An exposed β-strand edge poses a double problem for a binder: its backbone needs hydrogen-bond partners in the right register, while the side chains on either face need partners of matching shape and charge. The target here, a bacterial SAM-dependent methyltransferase, offers such an edge, flanked by aromatic and aliphatic groups on one side and arginines on the other.

Target sequence: METIKAALIAALHRRGIDGESLVPWFFPTIEDYSARLRRAGFVISYISLFPRPTPLPGDVSSWLETFAENFLGALPTAERPAFLKEVRETLRRKLCDANGNWTADYVRLRFAAQKPLA

Starting binder, a 68-residue miniprotein: SRRDWFARRGLDVRFTNLAPGVIEVDMPRGNAGKVTAETVARAARILAEAGAKDSDDLTDAQLDEIFQ

Folding the sequences together gives this model.
Amino acid sequence: METIKAALIAALHRRGIDGESLVPWFFPTIEDYSARLRRAGFVISYISLFPRPTPLPGDVSSWLETFAENFLGALPTAERPAFLKEVRETLRRKLCDANGNWTADYVRLRFAAQKPLA
Amino acid sequence: SRRDWFARRGLDVRFTNLAPGVIEVDMPRGNAGKVTAETVARAARILAEAGAKDSDDLTDAQLDEIFQ
């Protein structure tokens, strides 16, 4: 996901648009999320972020049209196809294999926690 | 199915009862805004009350309560 986000922001920046203000996803640090849990009285046994590449059923264009609406909304409708083509080509080097199979670079948050008092 | 419940809401969250009083949560980092400490507390309680090992064993009504 960071790879896709970075490509979207860079392509908007090349068009003079601040893409960082358009990011709709909340991506906490381990420290921030842990602090939130501890304030609520949880004791944390472990907490981690780990990559989990996820196969896409098609190319990344379908994903972008579904989930990148905030970024597309910053552009006139006529410019969106060229923008998507540019982003797709930027992502090909990192997310597409030699057989044309695409993956999304998702990151998962996994933790175990308990409240000491019922 | 319970996977359908999560998919309809843009979520991919698994709660697992690891041991009495101990809950594991596994989710995409981007779902963290919808899984608050209160959500985690409700999930722990509801799994325990249901005698369920994980969120795959919960009903839609129980999932609705976790994410209220």

All structures and binding effects described here are computed, and none has been tested by experiment.

The binder's second strand pairs with the target's through backbone hydrogen bonds from I23, V25 and M27 to target A113, F111 and L109. Binder D12 and D26 form salt bridges with the target's arginines, and its second and third helices cover nearby hydrophobic surface. Every mutation is in the binder. Each variant is compared with the baseline, the best design so far, and its mutations are kept only if it brings a predicted gain.

The first variant, L18->V, E24->K and V35->I, leaves predicted binding about the same. On the second strand, E24 hydrogen-bonds to target Y46 and rests against target R110, whereas lysine only grazes the surface. Position 18 loses a marginal contact, and 35 keeps its backbone bond to target Y33. The glutamate's interactions appear dispensable in this combination.

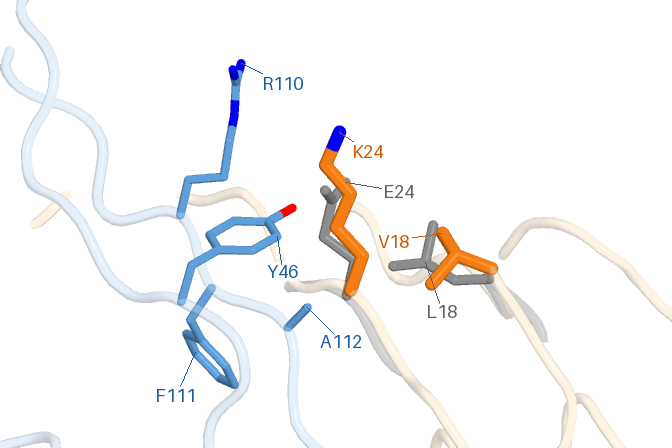
E24->K and L18->V near target Y46, R110 and A112, with old side chains gray, new ones orange and target residues blue. Each close-up shows one of several predicted models, with close polar atoms joined by dashes; the text counts only contacts that most of the models share.

Combining L18->P, R29->Q and G30->P is also computed to be neutral. In the second helix, glutamine gives up the salt bridge from R29 to target E2 but retains the backbone bond to target V107 and the packing on target F27 and L49. Proline at 30 adds contact with target F27. The salt bridge may be worth little, or its loss may be offset.

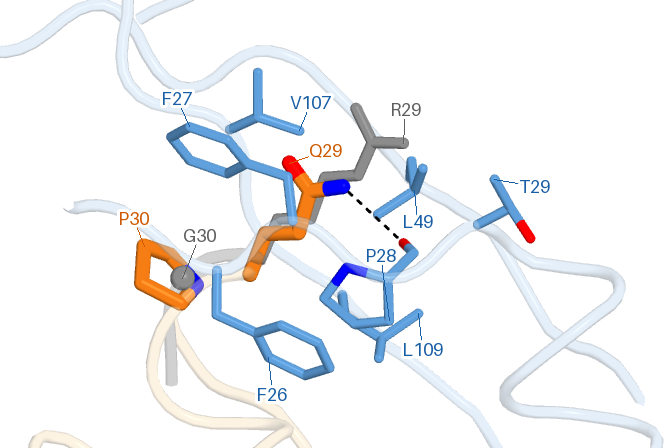
R29->Q and G30->P beside target F27, P28, L49 and V107.

V40->I, in the third helix, makes no appreciable predicted difference. The longer side chain reaches target L37 as well as F42 and F111, but binder A37 loses L37 and binder A41 loses F42. Hydrophobic contact seems to be redistributed rather than increased.

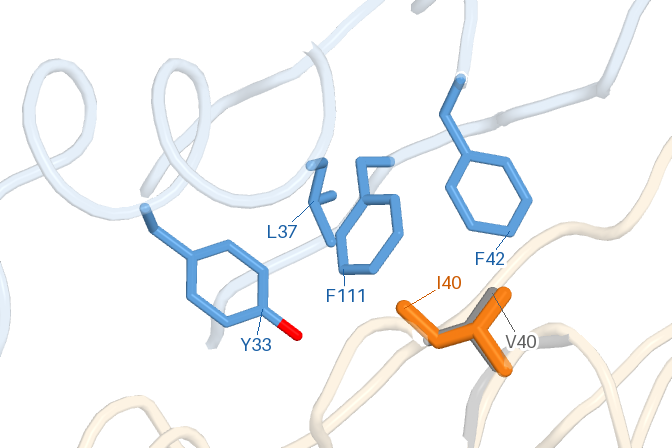
V40->I among target L37, F42 and F111.

Predicted binding holds steady with G33->A. The added methyl group in the second helix turns a glancing contact with target F26 into packing, apparently too little to matter.

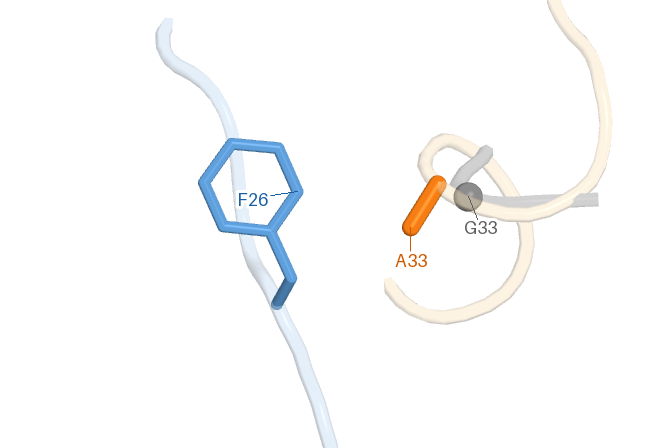
G33->A next to target F26.

The variant D26->W, R29->Y and V35->M yields neither a predicted gain nor a loss. Tryptophan trades the salt bridges with target R108 and R110 for packing against both and against R52. Aromatic rings pair well with arginine's flat, charged end, which may compensate. Tyrosine at 29 loses the bridge to target E2 but adds packing on V107, and methionine at 35 preserves the backbone bond.

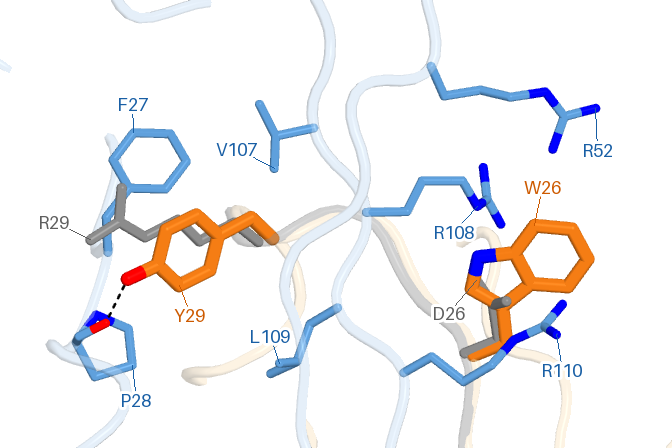
D26->W and R29->Y with target R52, R108, R110 and F27.

M27->F is computed to be favorable and becomes the baseline. This second-strand position keeps its backbone bond to target L109 and still packs against L109 and Y33, while binder G30 gains a backbone bond to target F26. A rigid aromatic ring probably fills this hydrophobic site better than flexible methionine and may help seat the adjoining helix. As the only mutation, it earns the credit.

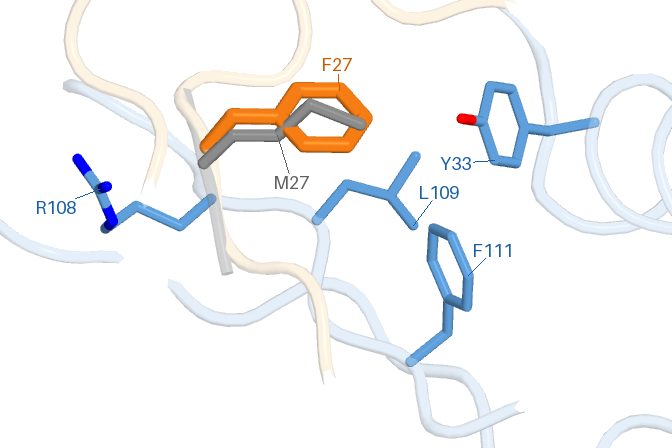
M27->F beside target Y33, L109 and F111.

D26->S, F27->Y and A37->F together give a predicted loss. The binder adopts a different pose, with residue 27 bonding to the backbone of target V107 instead of L109. Serine cannot make the aspartate's salt bridges, and phenylalanine at 37 lies against target Y33, R36 and L37. With the whole arrangement shifted, no single mutation can be blamed.

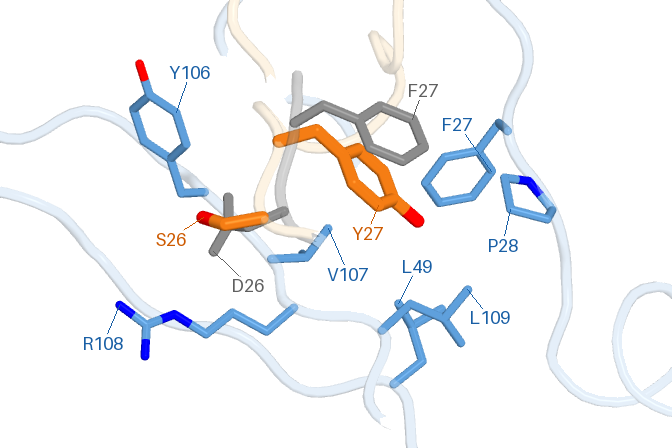
F27->Y and D26->S near target F27, V107 and L109, with the old binder superimposed on the new pose.

With A37->V, the computed result matches the baseline. Alanine in the third helix touches target L37, and valine extends to R36 and A40. There is evidently room for a somewhat larger group, but no clear reward.

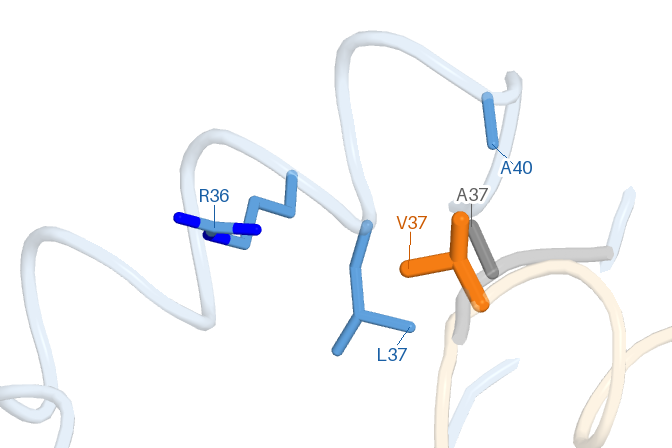
A37->V facing target R36, L37 and A40.

V22->T likewise has no clear predicted effect. Valine, near the start of the second strand, packs against target Q114; threonine, similar in shape but polar, only brushes it. This nonpolar contact seems to contribute little.

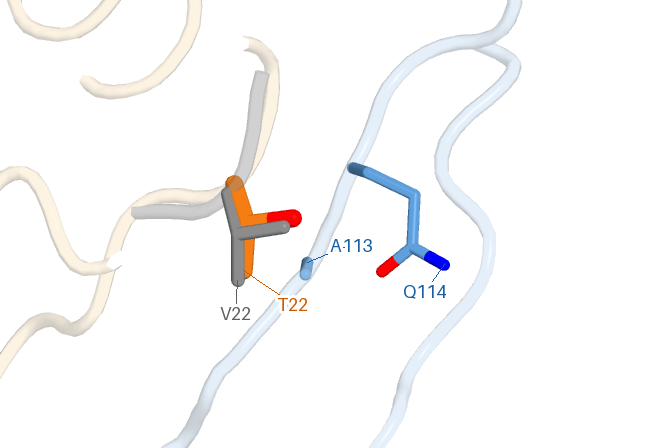
V22->T near target A113 and Q114.

Introducing L18->H in the first strand is computed to be neutral. Leucine scarcely reaches the target, while histidine packs on target A112, as binder V22 now does too. These additions probably lie too far out at the rim to count.

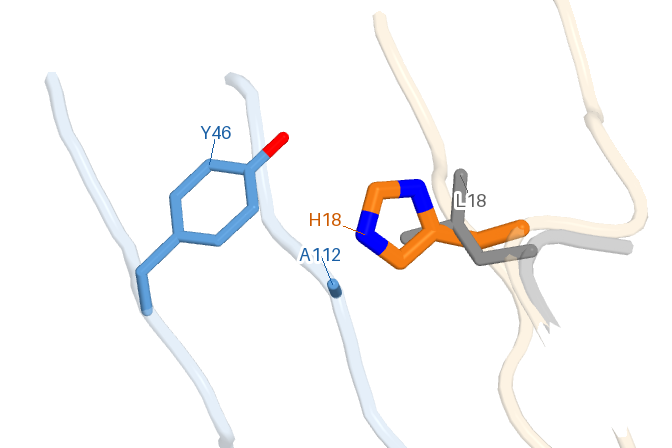
L18->H near target Y46 and A112.

The combination I23->L, F27->Y and A41->G is computed to be unfavorable. Tyrosine keeps the ring's packing and adds a hydrogen bond to target Y33, and leucine preserves the strand pairing. However, binder G30 loses its bond to target F26, binder P28 and A32 lose packing, and glycine at 41 largely lets go of target F42. The hydroxyl may disturb the fit, or glycine may loosen the third helix.

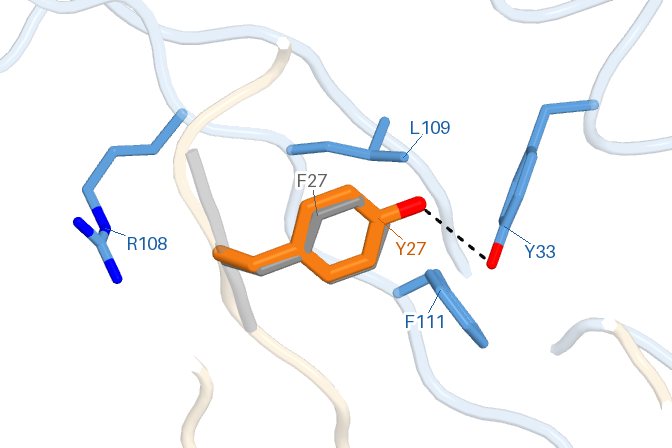
F27->Y beside target Y33, L109 and F111.

A predicted loss follows V25->I with A37->L. Isoleucine retains valine's contacts with target F111, and leucine reaches target R36, L37 and A40, as valine did at 37. Yet binder G30, A32 and A41 all lose contacts, and binder R14 approaches the like-charged target R108. The combined bulk may push the helices out of position.

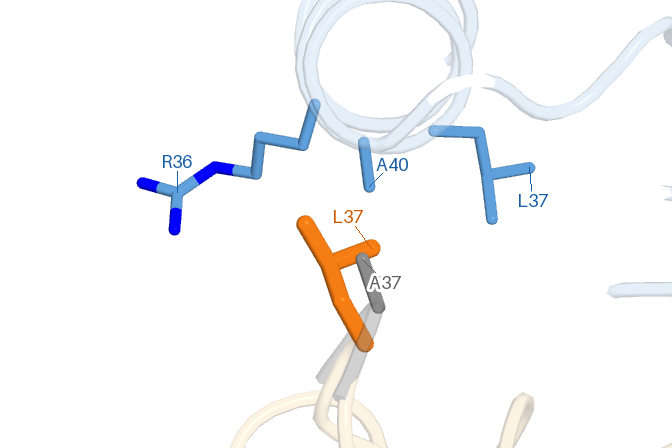
A37->L against target R36, L37 and A40.

I23->V, D26->E and F27->S are jointly unfavorable in the calculation. Glutamate adds a salt bridge to target R52, and valine keeps the backbone pairing, but serine abandons the packing on target Y33 and L109. Backbone bonds from binder D12 and G30 also disappear. An emptied hydrophobic site plausibly costs more than an exposed ion pair returns.

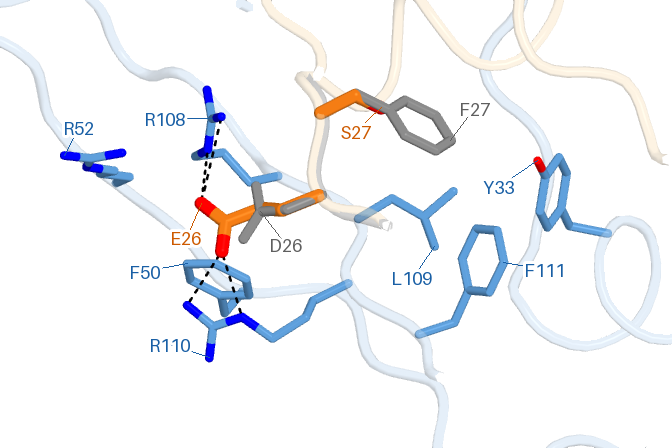
D26->E and F27->S with target Y33, R52, R108, L109 and R110.

G21->N, V22->T and P28->L bring a predicted gain, and all three enter the baseline. Loop residue 21, formerly in slight contact, forms a backbone bond with target K115, while threonine packs on Q114. Leucine at 28 keeps proline's contact with target Y106, though not with R108, and binder D26 gains a backbone bond to R108. Removing proline may let the strand pair more regularly. V22->T was neutral alone, which points toward the other two mutations without separating them.

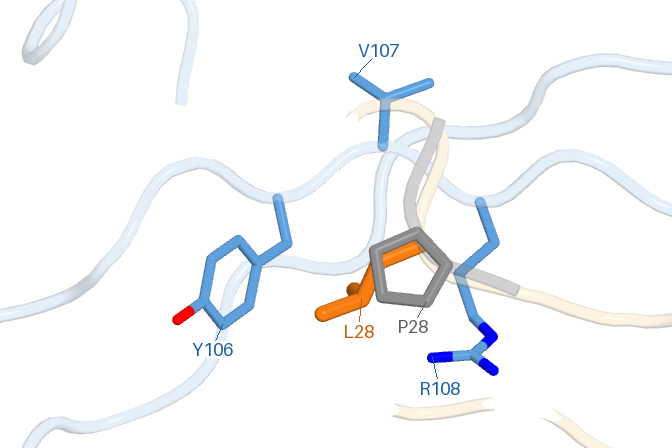
P28->L beside target Y106, V107 and R108.

For F27->V, L28->Y and V40->A, the prediction is a loss. Phenylalanine at 27 spans target Y33, L109 and F111 in this baseline, but valine reaches only L109. Alanine at 40 withdraws from target F42 and F111, while tyrosine at 28 simply maintains contact with Y106. Shrinking two hydrophobic side chains probably leaves the interface underpacked.

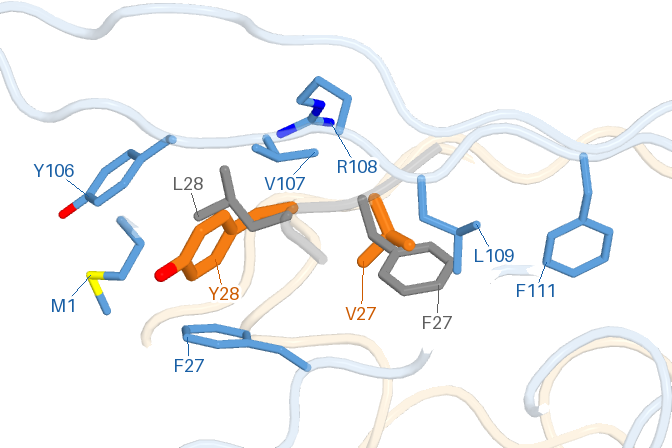
F27->V and L28->Y near target Y106, L109 and F111.

I23->M with G30->Q is computed to be favorable, and both are kept. Methionine preserves the backbone bond to target A113. Glutamine gives up glycine's bond to target F26 but lays its side chain against target M1, W25, F27 and Y106. Binder T22 now hydrogen-bonds to target Q114, although D26 loses its backbone bond to R108. The new packing at 30 is the likelier cause, but neither mutation is tested alone.

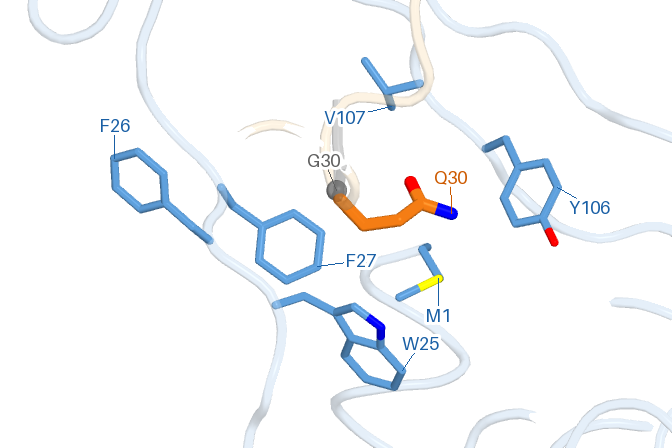
G30->Q among target M1, W25, F27 and Y106.

This variant is the best overall. It carries G21->N, V22->T, I23->M, M27->F, P28->L and G30->Q, and has a confidently modeled interface and a large predicted gain over the start.

Final binder: SRRDWFARRGLDVRFTNLAPNTMEVDFLRQNAGKVTAETVARAARILAEAGAKDSDDLTDAQLDEIFQ

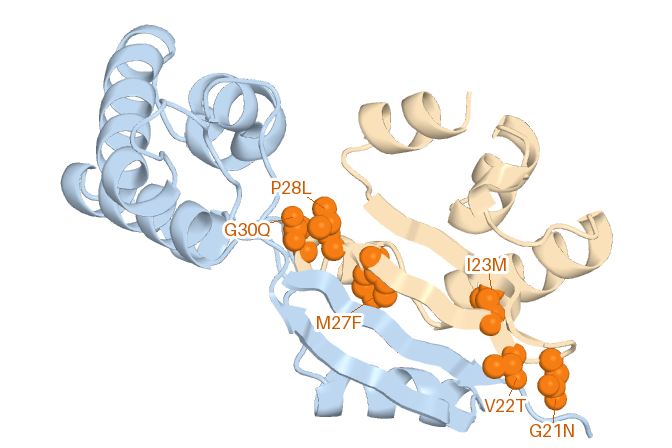
The final complex, with the target pale blue, the binder pale orange and side chains that differ from the start as orange spheres.

For this target, the predictions favor a strand held in register by backbone bonds from binder positions 23, 25, 27 and 29, with a well-fitted hydrophobic face. Phenylalanine at 27, against target Y33, L109 and F111, has the clearest support. Valine suits 25, valine or isoleucine suits 40, and alanine or valine suffices at 37. Leucine at 28 and glutamine at 30, reaching the aromatic patch around target Y106, belong to favorable combinations, as do asparagine at 21 and methionine at 23. Acidic residues at 12, 24 and 26 complement the arginine face, although the charges at 24, 26 and 29 can be replaced in some combinations without a predicted loss.

The choices to avoid, each seen only alongside other mutations, are a small or hydroxyl-bearing residue at 27, trimmed side chains at 40 or 41, and leucine or phenylalanine at 37.